Mutations in a nanobody designed against a Knr4/Smi1-like protein

The target, a Knr4/Smi1-like domain-containing protein from an unclassified Chryseobacterium, is modelled with this sequence: MKKVIFINKGLNNEDIKAVKCVDDKYMLLSYFVGQFRFLDDIQEVIDDLENVKNGLQTWGDIIYPLGNNWDIGYGNGSLDVENNVAYFLTGNKYNKSFKIPIQEFIDIMKDWKVFMT

The binder is a nanobody (VHH) that starts as: QVQLVESGGGLVQAGGSLRLSCAASGFTVSSYNMHWYRQAPGKEREWVAAITTNRGKTHYADSVKGRFTISRDNAKNTVYLQMNSLKPEDTAVYYCNVLIPNPPDPFDIYWGQGTQVTVSA

Backbone model:
């Protein structure tokens, strides 16, 4: 079952590609994925997640240069990864925390990269 | 309310330089990806440059790479576009832009009023 969909949001005579959650409980996932709008930035996220999944890096290694926290941005929450599970942790009362398997998260990022191509 | 105000445009000879500013209010520029676009007369608006929240990465259209530099000053809540080695084809109105998440929508889009850049041969 899909948690996000990719859409073209037409504004001011431009199509802008966007990520929309299929249910409000996945809002943090849609915000995280949709903030990466350049192919090399999307690929960097994919590489980070695959390196953690394959044991080539720890999550601590990934977030250390980010100040030991991967902020989802927009004041919405943070991303944490432990035991090959991605935790989307709310920073406000408007969003909900949830978790997904890291492979599902990688697959979503890969699909977003294809859509943004 | 969200507001973007561009300044720094003007008339400059080819080979010259200009620095554009985008003063933002109603949001913090460090919390959102910020973009510059431009529109020449009779042409569609085209993307020029971006600075992202993720590690402050910068991205440029091929037509401006090596000549333009986007940056931001978080203390002044302002984004800049340094334009060097200007060409007549850079003549356009330059706009700054931000996408701000607005549940249930993915985002709302905000534009400034624009600043005119004219590059003479």
């Amino acid at each position: 079952m899909k948690k996000v969909i990719f859409i073209n949001k037409g504004l001011n005579n431009e199509d802008i590609k966007a990520v929309k959650c299929v249910d409000d409980k996945y809002m943090l996932l849609s915000y995280f994925v949709g903030q990466f709008r350049f192919l090399d930035d999307i690929q960097e996220v994919i590489d980070d997640l695959e390196n953690v999944k394959n044991g080539l890096q720890t999550w601590g290694d990934i977030i250390y240069p980010l100040g030991n926290n991967w902020d989802i941005g927009y004041g919405n929450g943070s991303l944490d990864v432990e035991n090959n599970v991605a935790y989307f942790l709310t920073g406000n009362k408007y969003n909900k925390s949830f978790k997904i398997p890291i492979q599902e998260f990688i697959d979503i990022m890969k699909d977003w990269k294809v859509f943004m191509t | 309310q969200v507001q973007l105000v561009e300044s720094g445009g003007g008339l400059v000879q080819a080979g010259g330089s200009l620095r554009l500013s985008c003063a933002a209010s109603g949001f913090t520029v460090s919390s959102y990806n910020m973009h510059w676009y431009r529109q020449a007369p009779g042409k569609e608006r085209e993307w020029v440059a971006a600075i992202t929240t993720n590690r402050g990465k910068t991205h440029y259209a091929d037509s401006v790479k090596g000549r333009f530099t986007i940056s931001r000053d978080n203390a002044k809540n302002t984004v800049y576009l340094q334009m060097n080695s200007l060409k007549p084809e850079d003549t356009a109105v330059y706009y700054c832009n931000v996408l701000i998440p607005n549940p249930p929508d993915p985002f709302d889009i905000y534009w400034g009023q624009g600043t005119q850049v004219t590059v003479s041969a």

Numbering is sequential along each chain, not by an antibody scheme. All structures and effects on binding are computed by a structure prediction model, and none is measured.

The site combines helices, strands and loops. Initially, binder H35, W47, A50, T52 and H59 surround target F38, while R55 and K57 in CDR2 pair with an acidic patch at target D41, E44 and D48. In CDR1, Y32 rests on target Y74 and N33 hydrogen-bonds to the backbone of target Q35. CDR3 covers target M27 and Y31 and a largely hydrophobic surface around L11, I16 and A18. Each candidate is built on, and compared with, the baseline, meaning the best design so far.

The first candidate, Y32R/F107Y, ranks lower than the starting design. R32 still lies against target Y74. Y107 hydrogen-bonds to target K9 and G34 but gives up packing on I16, so its hydroxyl may pull the ring away from a nonpolar seat.

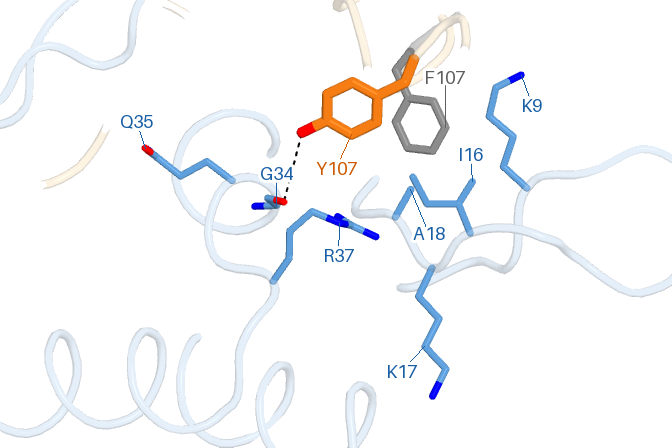
F107Y near target K9, I16, A18 and G34, with the old side chain gray, the new one orange and target residues blue. Dashes in these pictures mark polar contacts in a single prediction; the text follows the consensus of the predictions, so the two can differ.

R55K/F107M gives a predicted loss. Lysine keeps the salt bridge to target E44, but loses the one to D48 and the packing on L66. Methionine makes a backbone hydrogen bond to target K9 without reproducing the ring's packing on K9, I16 and A18. Either mutation could be responsible.

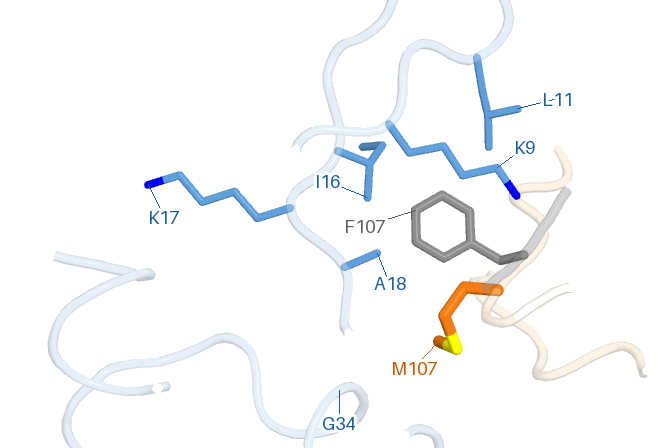
F107M beside target K9, I16 and A18.

With Y32N/N54R/K57R, predicted binding is reduced. N32 stays on target Y74, R54 packs on target F36, L66 and W70, which asparagine only grazes, and R57 adds a salt bridge to target D40. These richer contacts do not explain the outcome.

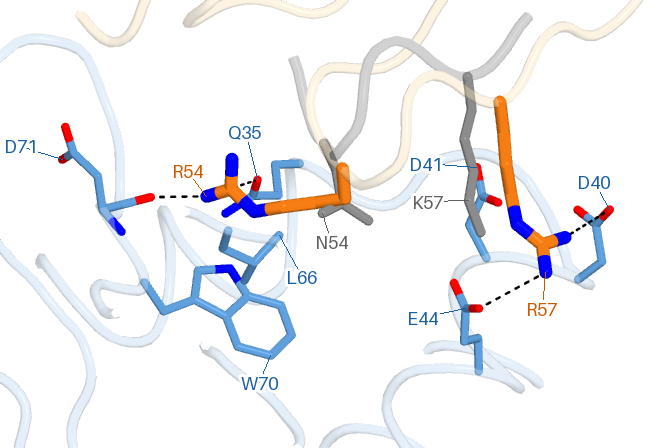
N54R and K57R with target D40, D41, E44, L66 and W70.

P101F/P103Y is predicted to stabilize the complex and becomes the baseline. In CDR3, F101 keeps contact with target Y31 while leaving Y74. Y103 retains target M27, extends to C21 and D24, and forms a backbone hydrogen bond to Y31. The rings probably cover more surface, and replacing proline frees a backbone amide, although the two mutations cannot be credited separately.

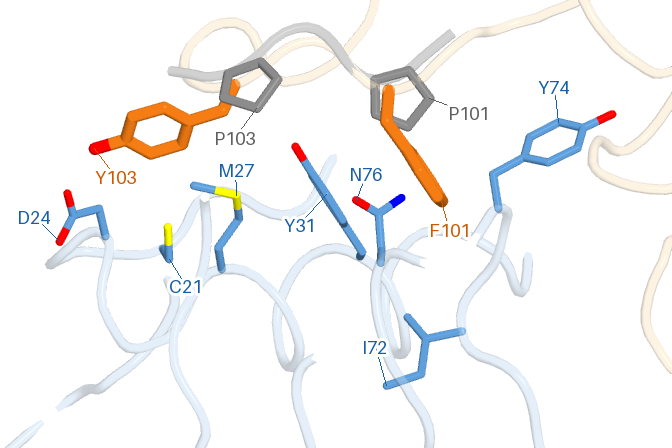
P101F and P103Y among target C21, D24, M27 and Y31.

A50M/P104Q is inferior by the score. Position 104 remains marginal, near target K20. M50 contacts target F38 as alanine does, but binder H35 and T52 lose their hold on that ring, suggesting that methionine crowds the pocket.

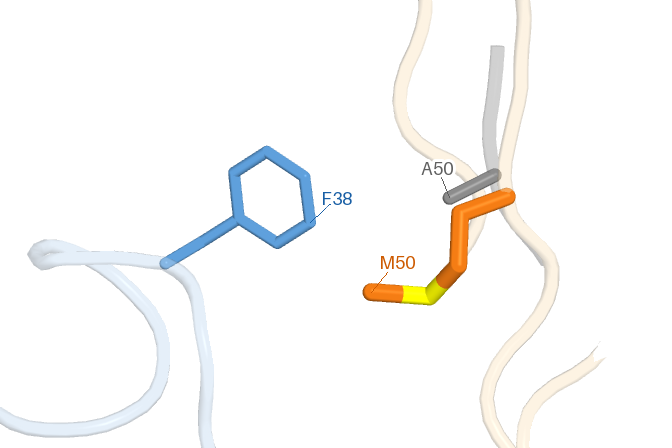
A50M next to target F38.

I109E yields a predicted gain and is carried forward. This CDR3 position keeps its packing on target L11, loses I16, and now places a negative charge near target E14. The local chemistry does not account for the gain. Shifts elsewhere, including binder S31 onto target G73 and R55 onto target W70, may contribute.

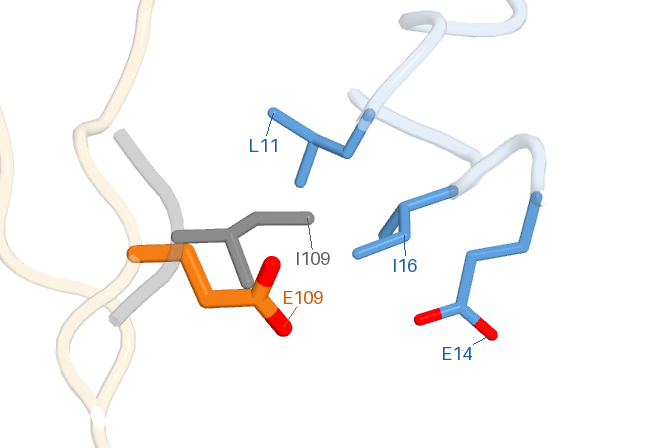
I109E near target L11, E14 and I16.

S31Y/T52V/N54L leaves predicted binding essentially unchanged, and the baseline stands. The tyrosine at binder position 31 touches target G73 and Y74 just as serine does. V52 packs on target F38, and L54 spreads from target W70 onto F36, D41, E44 and V45. Binder R55, however, loses its packing on E44 and W70, perhaps offsetting the additions.

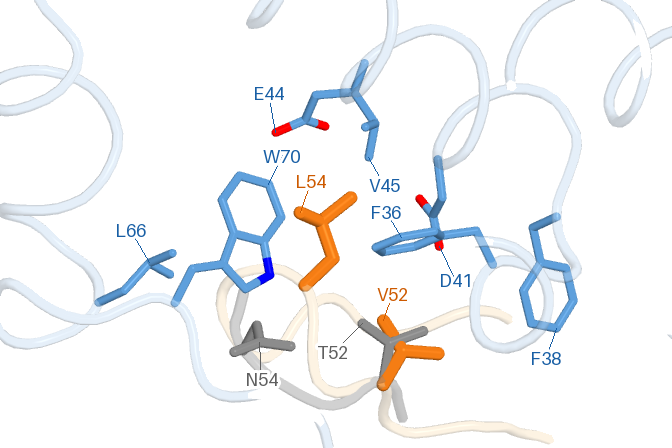
T52V and N54L with target F36, F38, V45 and W70.

Y32H/Y103F is predicted to destabilize the complex. H32 makes no stable contact in place of tyrosine's packing on target G73 and Y74. F103 preserves the backbone hydrogen bond but no longer reaches target C21. The loosening in CDR1 and the missing hydroxyl are both plausible causes.

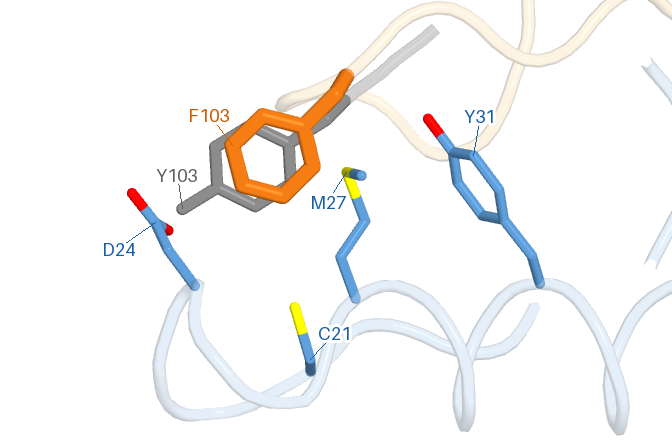
Y103F beside target C21, D24, M27 and Y31.

S31Y/Y103P/D105E ranks lower. The CDR1 tyrosine again reaches no new partner. Proline at 103 gives up target C21, D24 and the backbone hydrogen bond to target Y31. Although E105 makes its own backbone bond to that residue, it apparently cannot compensate for the lost ring.

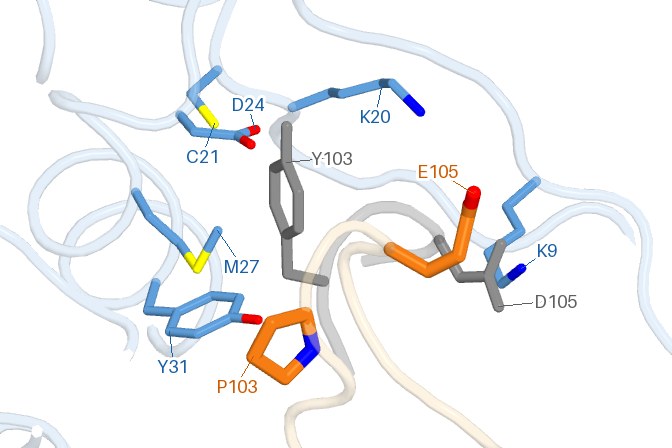
Y103P and D105E with target K9, C21, D24, M27 and Y31.

For S31Y/L99M, the result is a predicted loss. Binder Y31 retains target Y74 but not G73. In CDR3, M99 adds target R37 to the contact with I16, while binder T28, K57 and F101 each lose packing. The cost may be spread across the interface.

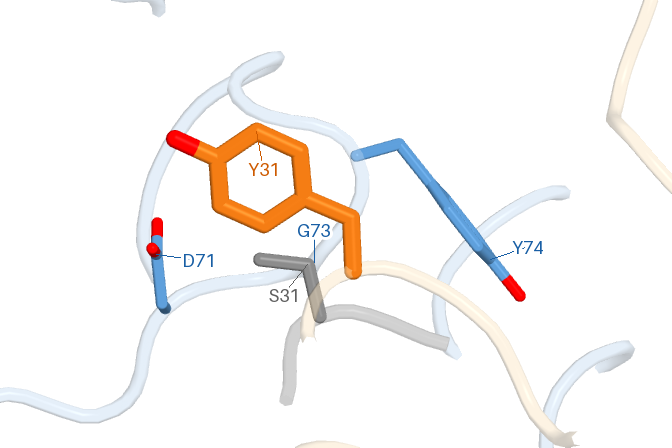
S31Y facing target D71, G73 and Y74.

R55W reduces predicted binding. Tryptophan packs on target F36, V45, L66 and W70, but forfeits the salt bridges to E44 and D48. Binder T28 and S31 also come away from target Y74, so the bulky ring may displace the nanobody even while finding hydrophobic partners.

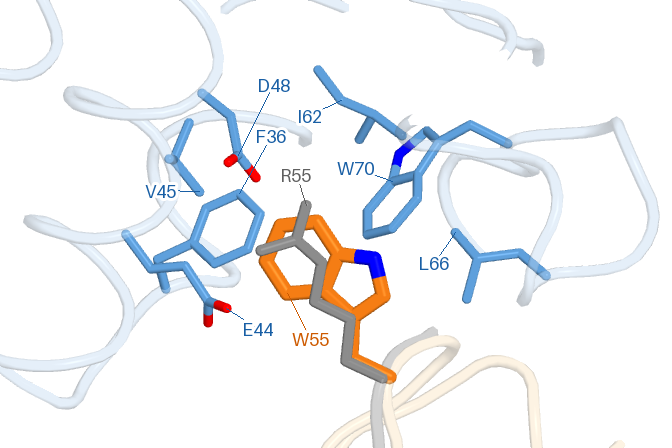
R55W among target F36, E44, V45, L66 and W70.

F27I/R55N/D105S is inferior to the baseline by the score. In CDR1, I27 loses a faint contact with target Y74, and in CDR3, S105 gains a hydrogen bond to target K9. N55 holds nothing steadily, and the likeliest cost is that neither arginine's salt bridges nor its packing is replaced.

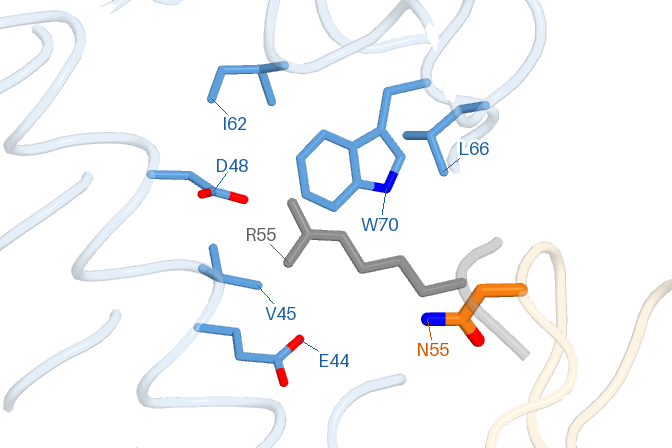
R55N near target E44, D48, L66 and W70.

Y32Q/D105E/F107Y produces a predicted loss. E105 forms a salt bridge with target K9, but Q32 detaches from target G73 and Y74. Y107 again bonds to the backbone of target G34 and leaves I16. The new polar interactions seem a poor exchange for aromatic packing.

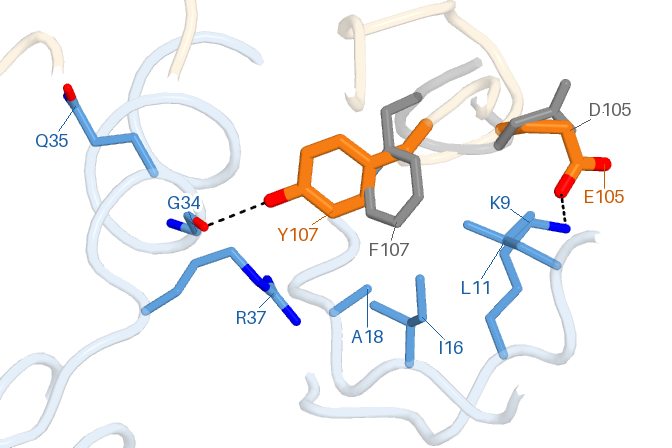
D105E and F107Y with target K9, I16, A18 and G34.

With N33S/K57N/F107D, predicted binding is sharply reduced. S33 loses the hydrogen bond to the backbone of target Q35. N57 hydrogen-bonds to target D41 and E44 in place of a salt bridge to E44. D107 pairs with target K9 but abandons I16 and A18, which offer a carboxylate little. The size of the loss may reflect disruption in all three CDRs.

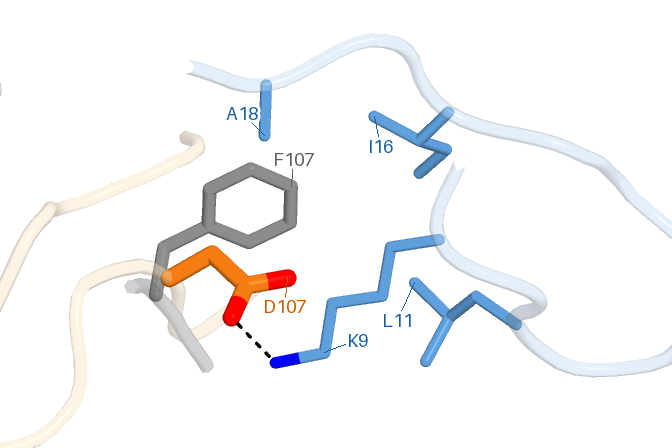
D107, from the mutation F107D, beside target K9, L11, I16 and A18.

S31N/F101P/P104D ranks lower. N31 keeps target Y74 but loses G73, and the restored proline at 101 trades target I72 and G73 for Y74. D104 adds a backbone hydrogen bond to target K20. The outcome is consistent with a role for the ring at 101, without isolating it.

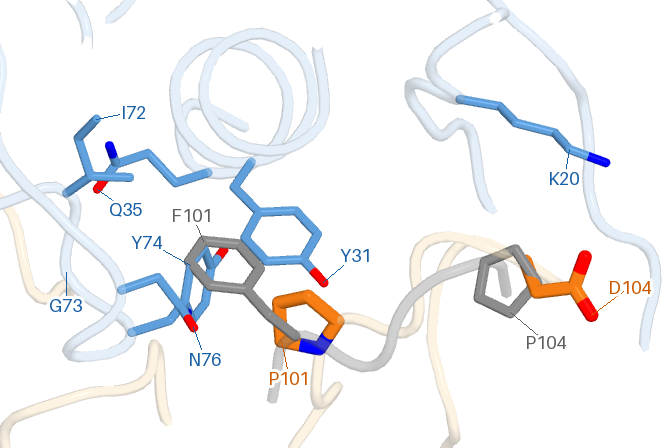
F101P and P104D with target K20, Y31, I72, G73 and Y74.

T28I/N54L/R55P improves predicted binding and becomes the baseline. In CDR1, I28 packs on target Y74 as threonine does. L54 again covers target F36, D41, E44, V45 and W70, while P55 exchanges arginine's salt bridges for packing on target P65 and L66. Binder T52 and T53 gain hydrogen bonds to target D41 and Q35. The positive charge at 55 is therefore dispensable in this setting. Since L54 brings no net gain in the earlier candidate containing R55, a compact neighbor may suit it better, though I28 could also contribute.

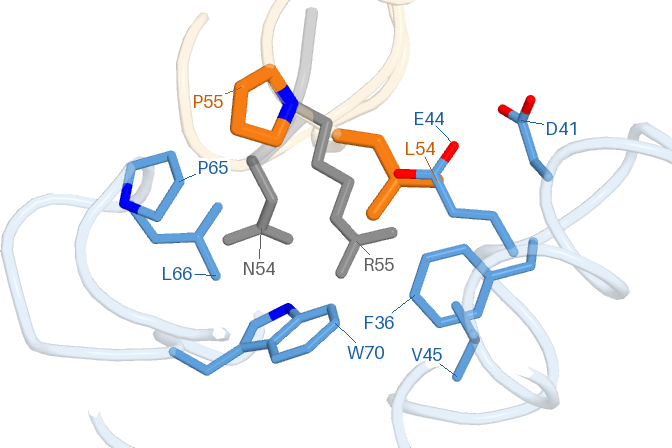
N54L and R55P against target F36, V45, P65, L66 and W70.

P106L is predicted to destabilize the complex. Leucine packs on target K9 instead of A18. Binder F101 loses target Q35 and Y103 loses target C21 and D24, suggesting that the rigid proline holds CDR3 in a shape that seats both rings.

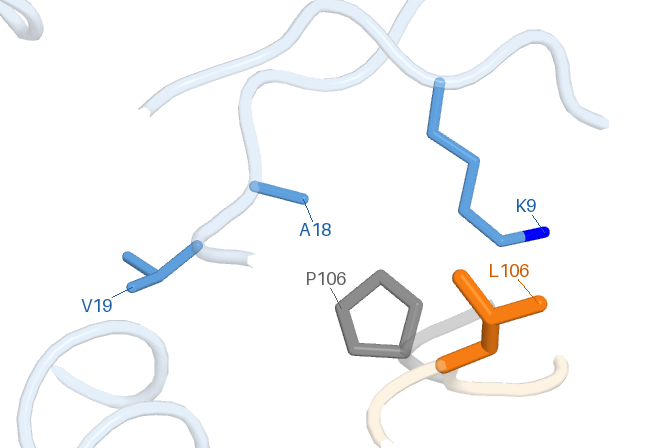
P106L near target K9, A18 and V19.

The best design carries T28I/N54L/R55P/P101F/P103Y/I109E. It shows a large predicted gain over the start, and its interface is modelled with confidence. Its sequence is: QVQLVESGGGLVQAGGSLRLSCAASGFIVSSYNMHWYRQAPGKEREWVAAITTLPGKTHYADSVKGRFTISRDNAKNTVYLQMNSLKPEDTAVYYCNVLIFNYPDPFDEYWGQGTQVTVSA

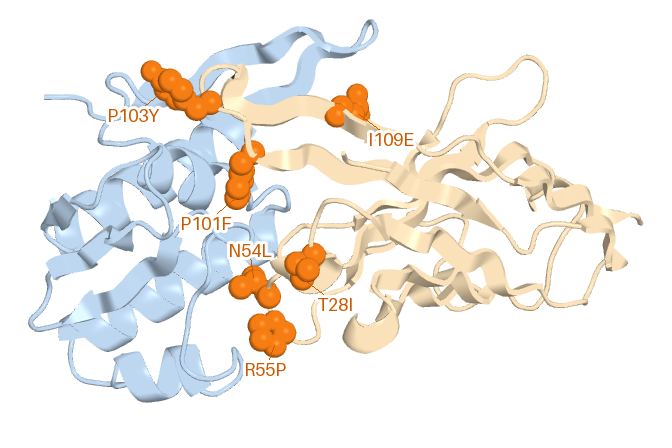
The final complex, with the target pale blue, the binder pale orange and side chains that differ from the start as orange spheres.

Against this target, the predictions favor a CDR3 with aromatic rings at 101 and 103 over target Y31, I72, M27 and C21, proline at 106, and phenylalanine at 107 on target I16 and A18. Glutamate is preferred to isoleucine at 109, for reasons that remain unclear. In CDR2 they favor leucine at 54 together with proline at 55, covering target F36, V45, W70 and L66, with K57 facing the acidic patch and a small residue at 50 beside target F38. In CDR1, I28, S31 and Y32 cover target G73 and Y74, and N33 bonds to target Q35.

The predictions disfavor replacing binder Y32 or F107, although every such mutation is accompanied by others. They also weigh against tryptophan at 55 and leucine at 106, each tested alone. Above all, they discourage giving up aromatic packing for an extra hydrogen bond or salt bridge.